# Side-chain edits in a nanobody against a type III secretion chaperone

The site on this CesD/SycD/LcrH family type III secretion system chaperone, from a Parachlamydiaceae bacterium, posed a mixed chemical problem. A binder had to cover nonpolar side chains on helices and loops while accommodating the charges and exposed backbone around them.

Target sequence: MDVIENYEIKLDELKKHFDSNDWETLSKEPNGIQQMLGISDAALERFYTIGCKLLEERRWEDARDVFRFLTLLNPFVHNFWMGLGIGEQTSGNYEQAGIAYVMGEATDPDDPVVHANAYQCYLALGDTVLAERSFKRALKSCERCGNEELRENLINYKANMAK

Starting nanobody (VHH): QVQLQESGGGLVQAGGSLRLSCAASGTIGVIFFAGWYRQAPGKERELVAGILIFGNTKYADSVKSRFTISRDNAKNTVYLQMNSLKPEDTAVYYCAAIFSLDPENLYWGQGTQVTVSS

All structures and outcomes were computed predictions, and none was measured. Numbering is sequential along each chain rather than by an antibody scheme.

Initially, the nanobody's CDR2 lay against target K28 to P30, P75 and F76. CDR1 and CDR3 covered the target helix bearing I99, V102, M103 and A106, and framework residues reached target P109 and D110. Each design edited the best nanobody so far, called the template, and was compared with it.

## 1. G50V+T57S

The predicted effect of G50V+T57S on binding was a large reduction. In the template, G50 had grazed target F76, and T57 had hydrogen-bonded to the backbone of target K28. The variant had no reliable pose. Valine may have needed room that glycine left free, but the edits were not separated.

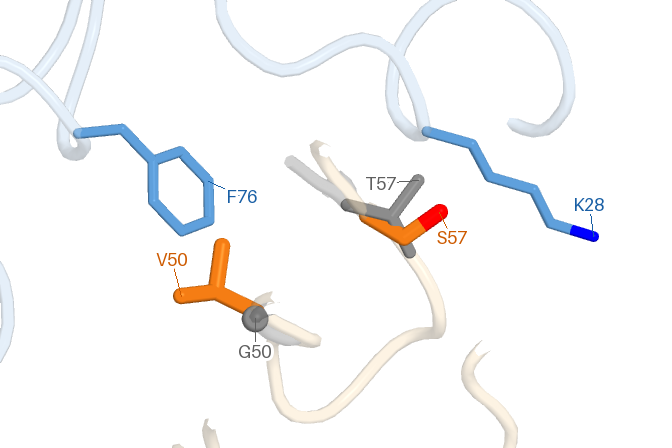
G50V+T57S overlaid on the template's pose near target K28 and F76, with old side chains gray, new ones orange and target residues blue. The close-ups each come from a single predicted structure, whose polar contacts are dashed; the text counts only contacts that most of the models share.

## 2. T57E+L106N

Under T57E+L106N, modelled binding was severely impaired, and the nanobody could not be placed with confidence. T57 had bonded to the target's K28 backbone, while L106 in CDR3 had rested against target E105 and A106. A polar amide plausibly replaced leucine's nonpolar surface poorly.

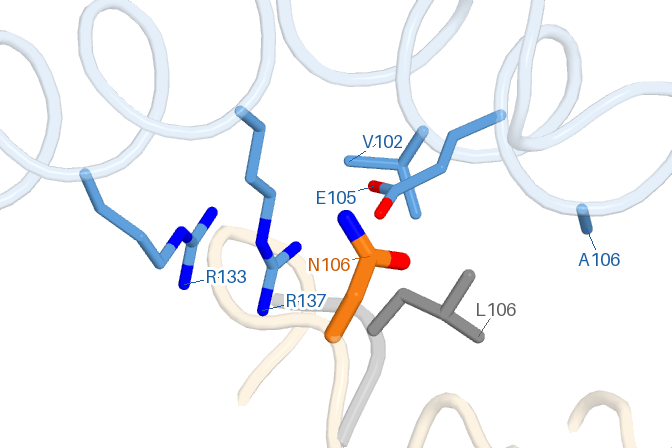
L106N overlaid on the template's pose near target V102, E105 and A106.

## 3. G50S+F54Y

G50S+F54Y seemed to hurt predicted binding badly. Both CDR2 residues had made only marginal contact, G50 with target F76 and F54 with target S27, so their contacts did not explain why no dependable pose emerged. A second loss involving G50 hinted that glycine's size or flexibility mattered.

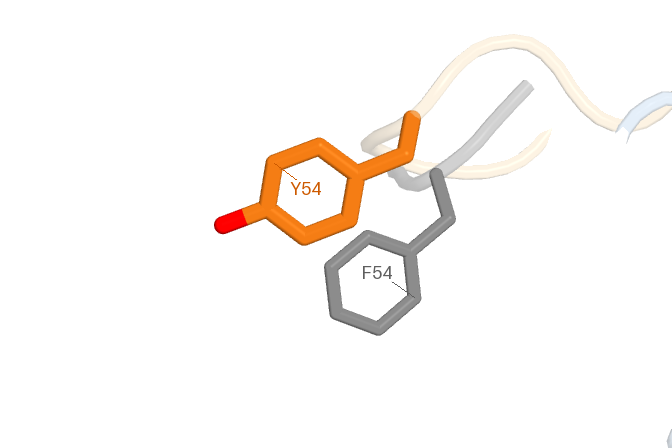
F54Y overlaid on the template's pose, with no target residue near enough to draw.

## 4. G55E+N56Y

G55E+N56Y appeared to diminish predicted affinity sharply, leaving the pose uncertain. G55 had brushed target S27 and K28, and N56 had hydrogen-bonded to the backbone of target E29 while lying against target F76. A bulky tyrosine probably could not reproduce the short amide's bond.

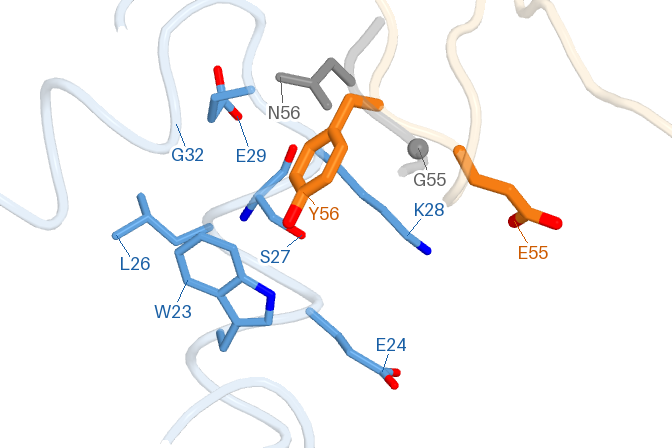
G55E+N56Y overlaid on the template's pose near target S27, K28 and E29.

## 5. F32H+N105H

With F32H+N105H, predicted binding moved upward, and this design became the template. F32 in CDR1 had skimmed target M103, whereas H32 made no persistent contact. In CDR3, H105 kept asparagine's hydrogen bond to target R133 and also packed against that residue. Elsewhere, binder F54 gained contact with target L11. Histidine offers arginine both a hydrogen-bond acceptor and a flat ring, a plausible benefit, although neither edit was tested alone.

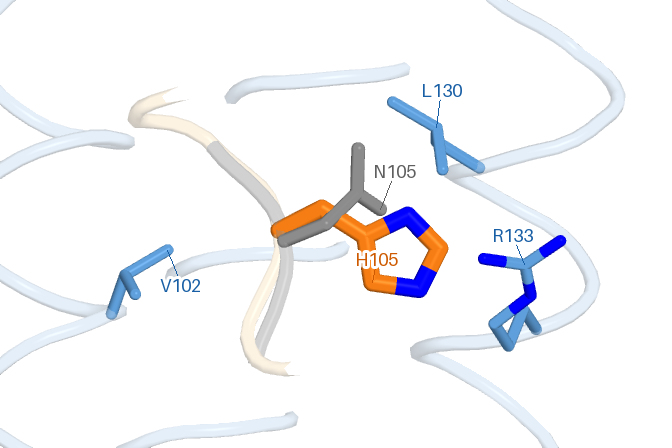
N105H with target V102, L130 and R133.

## 6. L52T+N56Q+L106Q

The computed effect of L52T+N56Q+L106Q was a large reduction in binding, with no trustworthy pose. L52 had covered target P75 and F76, N56 had bonded to the target's E29 backbone, and L106 had met target E105 and A106. Making both leucines polar probably weakened nonpolar packing, and the longer amide at 56 may have misplaced its bond.

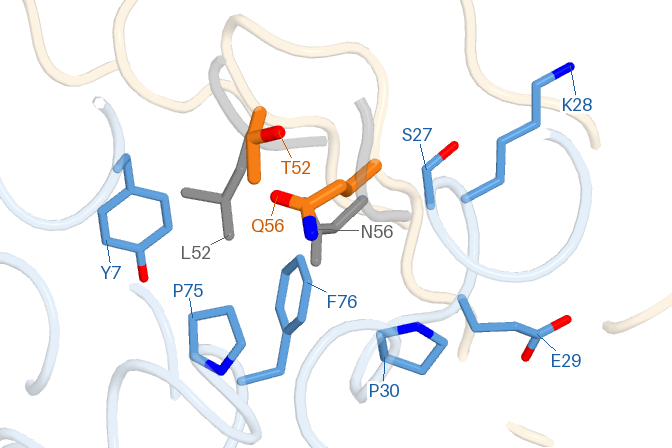
L52T+N56Q overlaid on the template's pose near target E29, P75 and F76.

## 7. S100I+P103L

Under S100I+P103L, predicted binding was greatly impaired. Within CDR3, S100 had lacked any lasting target contact, and P103 had leaned on target I99. These contacts did not account for the loss of a reliable pose, though a branched isoleucine at 100 might have reshaped the loop.

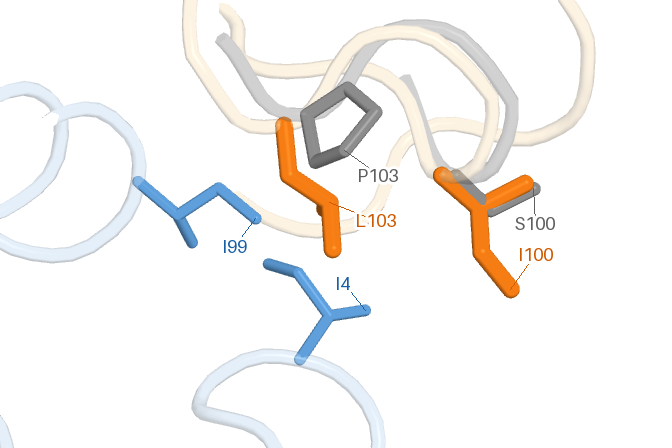
S100I+P103L overlaid on the template's pose near target I4 and I99.

## 8. V30S+H32Y+K58Y

V30S+H32Y+K58Y seemed to help modelled binding, and all three edits were carried forward. Binder position 30 still made no stable contact, and Y32 only grazed target M103. K58 had lain across target P30 and F76, whereas Y58 packed against F76 alone. The contact between binder F54 and target L11 disappeared. Pairing aromatic rings at target F76 was a reasonable explanation, but the CDR1 edits could also have contributed.

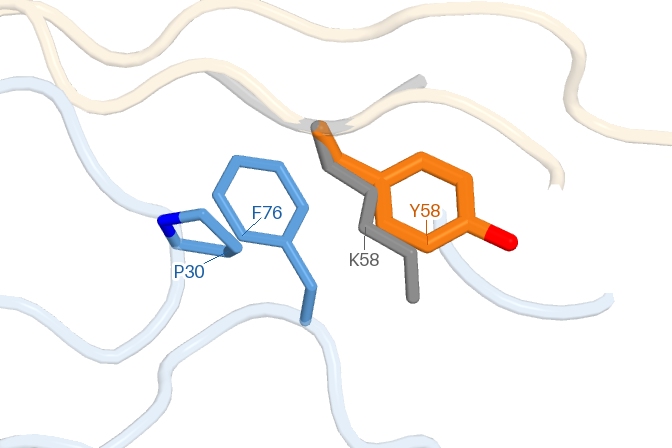
K58Y with target P30 and F76.

## 9. T57V+L106K

T57V+L106K appeared to diminish expected affinity greatly, and no credible pose remained. Valine removed the hydroxyl from T57, which had bonded to the target's K28 backbone. Lysine might have been expected to pair with target E105, but it put a charge where L106 had also covered target A106, which may have been costly.

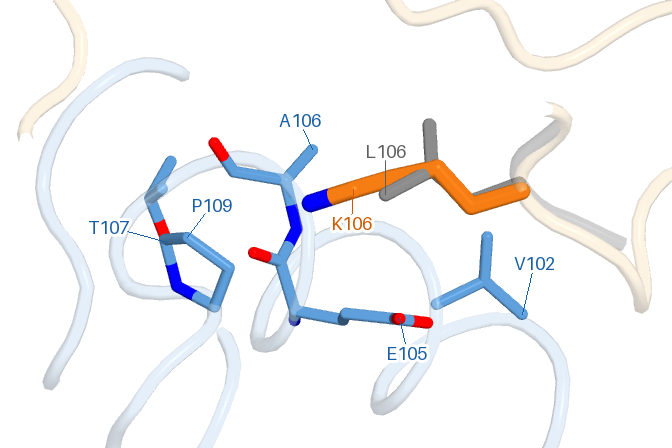
L106K overlaid on the template's pose near target E105, A106 and P109.

## 10. T57E+P103L

For T57E+P103L, the direction of predicted binding was upward, and both edits entered the template. E57 retained the backbone-to-backbone hydrogen bond with target K28 but lost threonine's additional bond there. L103 packed against target I99 as proline had, and binder N56 gained a hydrogen bond to the backbone of target P30. Leucine may have suited the nonpolar I99 better, or CDR2 may have settled more favorably.

Both edits had appeared in much poorer designs. That shifted suspicion toward their earlier partners, L106N and S100I, although the template had also changed since then.

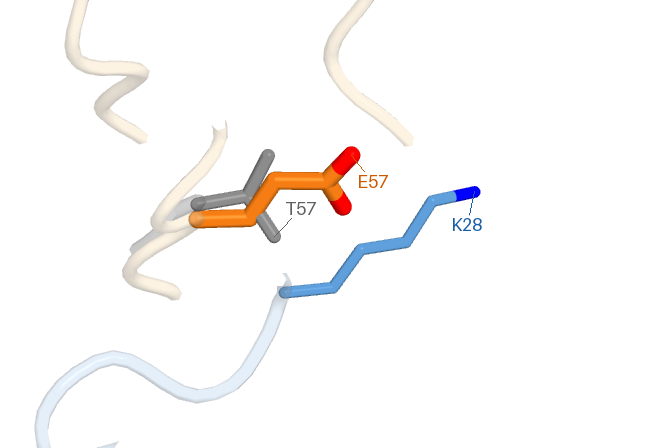
T57E with target K28.

## 11. G55N+E104N

The predicted effect of G55N+E104N was roughly neutral, and the template was retained. Like glycine, N55 only brushed target S27 and K28. E104 had packed against target I99 while sitting near the like charge of target E95, whereas N104 touched these and nearby residues only lightly. Relief of repulsion may have offset the lost packing.

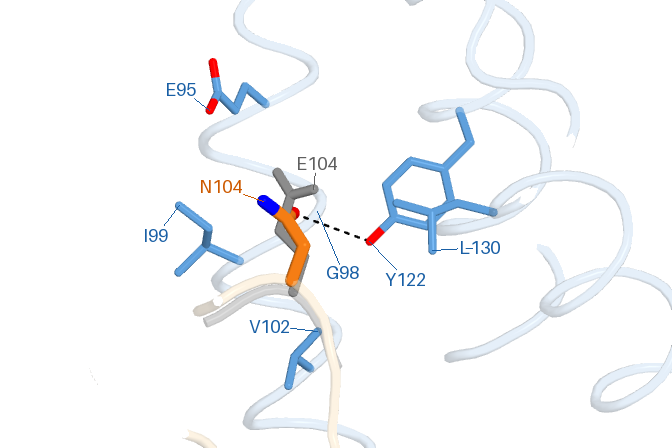
E104N with target E95, I99, V102 and Y122.

## 12. G55R+N56S+Y58K

Under G55R+N56S+Y58K, computed binding was impaired. R55 brought a positive charge close to target K28, and S56 lost asparagine's bonds to the target's E29 and P30 backbone. K58 lay against target P30 and F76 in place of the aromatic ring, and binder F33 lost its packing with target F76. Repulsion, missing bonds and poorer coverage of F76 could each have contributed.

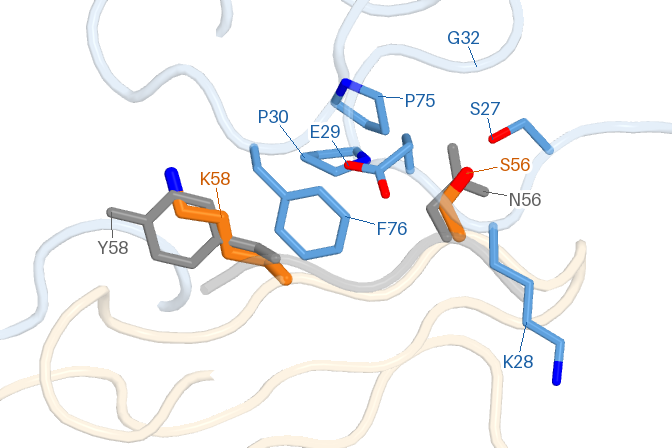
N56S+Y58K with target K28, E29, P30 and F76.

## 13. G55S+E57Q+Y58M

G55S+E57Q+Y58M seemed to hurt predicted binding severely. S55 remained peripheral and M58 still met target F76, but Q57 lost the backbone bond to target K28. Binder F33, N56 and E104 also lost interactions with target F76, P30 and I99, respectively. Because glutamine has the same backbone as glutamate, the missing bond suggested a shift in how the loop was seated.

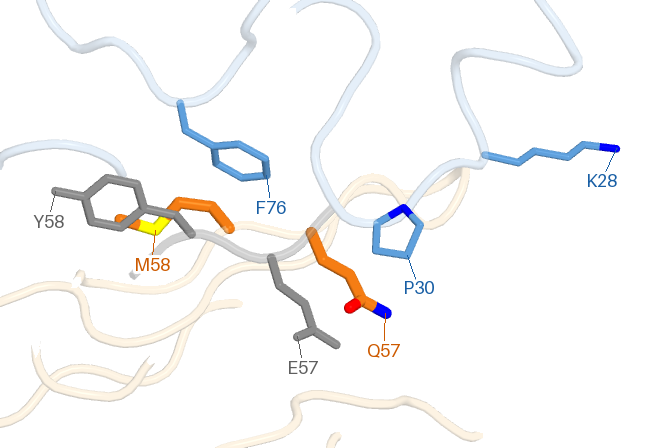
E57Q+Y58M with target K28, P30 and F76.

## 14. F33E+L52G

F33E+L52G appeared to diminish modelled affinity drastically, with no well-defined pose. F33 had spanned target F76, M103 and A106, and L52 had covered target P75 and F76. Introducing a carboxylate into this nonpolar patch while deleting the leucine side chain probably disrupted its hydrophobic packing.

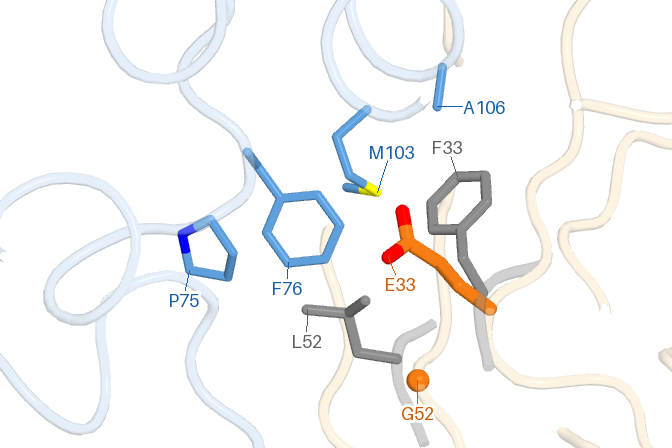
F33E+L52G overlaid on the template's pose near target P75, F76, M103 and A106.

## 15. L52P+L106T

With L52P+L106T, predicted binding moved steeply downward, and the placement became unreliable. Proline may have distorted CDR2 where L52 had met target P75 and F76. Threonine, shorter and more polar than leucine, was probably a poor cover for target E105 and A106.

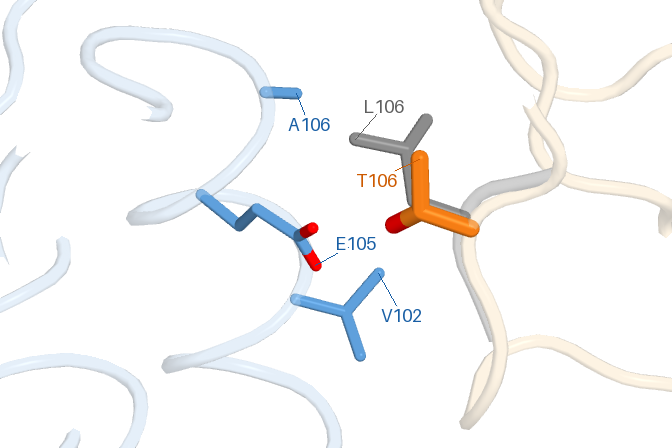
L106T overlaid on the template's pose near target V102, E105 and A106.

## 16. G50Y+L106Q

The modelled effect of G50Y+L106Q on binding was a large reduction, and the nanobody adopted a different pose. Position 50, formerly just touching target F76, now packed against target I39, while position 106 moved from target E105 and A106 to target M36. The new contacts likely reflected displacement from an arrangement that the edits no longer fitted.

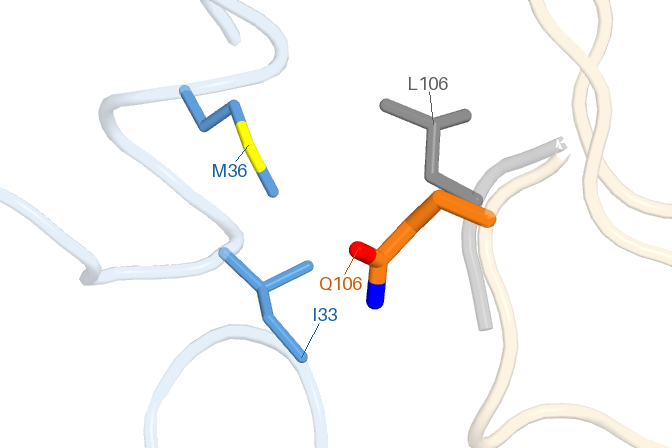
L106Q near target I33 and M36, with the template overlaid on the variant's pose.

## 17. F33L+I98A

Under F33L+I98A, predicted binding was impaired. L33 kept contact with target M103 and A106 but no longer packed against target F76, and A98 scarcely reached target V102, which isoleucine had covered. Binder E104 lost its packing with target I99 and approached the like charge of target D127. Both replacements were nonpolar, suggesting that size and shape mattered as well.

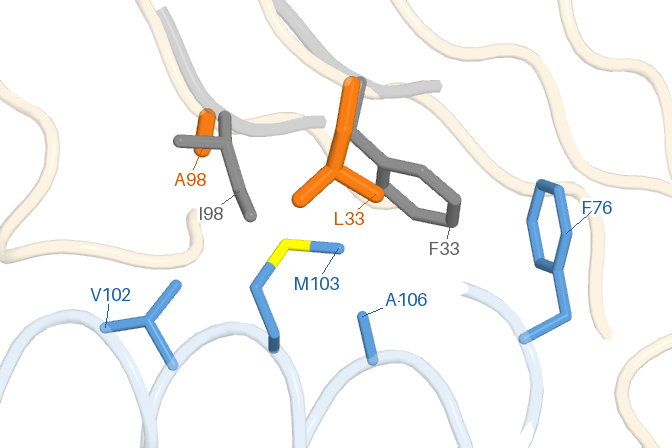
F33L+I98A with target F76, V102, M103 and A106.

## The final design and the target's preferences

Design 10 was the best overall. It carried V30S+F32Y+T57E+K58Y+P103L+N105H, had a confidently modelled interface, and was predicted to bind far better than the starting nanobody.

Final sequence: QVQLQESGGGLVQAGGSLRLSCAASGTIGSIYFAGWYRQAPGKERELVAGILIFGNEYYADSVKSRFTISRDNAKNTVYLQMNSLKPEDTAVYYCAAIFSLDLEHLYWGQGTQVTVSS

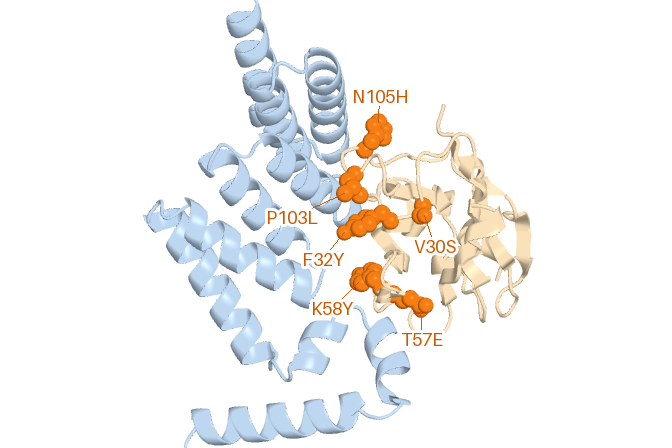
The final complex, with the target pale blue, the nanobody pale orange and side chains that differ from the start shown as orange spheres.

The predictions favored large nonpolar or aromatic side chains over the target's hydrophobic surface. Binder F33, L52 and Y58 surrounded target F76, while binder I98, L103 and L106 covered target V102, I99 and A106, respectively. Framework Y37, R45 and W108 packed around target P109 and hydrogen-bonded nearby, but were never varied.

At the polar edges, the predictions favored asparagine at binder position 56 for the target's E29 and P30 backbone, a backbone at 57 placed to bond with target K28, and histidine at 105 against target R133.

They disfavored polar replacements for binder L106, loss of leucine at 52, smaller or charged residues at 33, a shortened side chain at 98, any tested replacement of G50 or N56, and possibly positive charge beside target K28. Because every design combined edits, these preferences remained inferences, best supported at binder positions 50, 52, 56 and 106, where several different replacements all accompanied weaker predicted binding.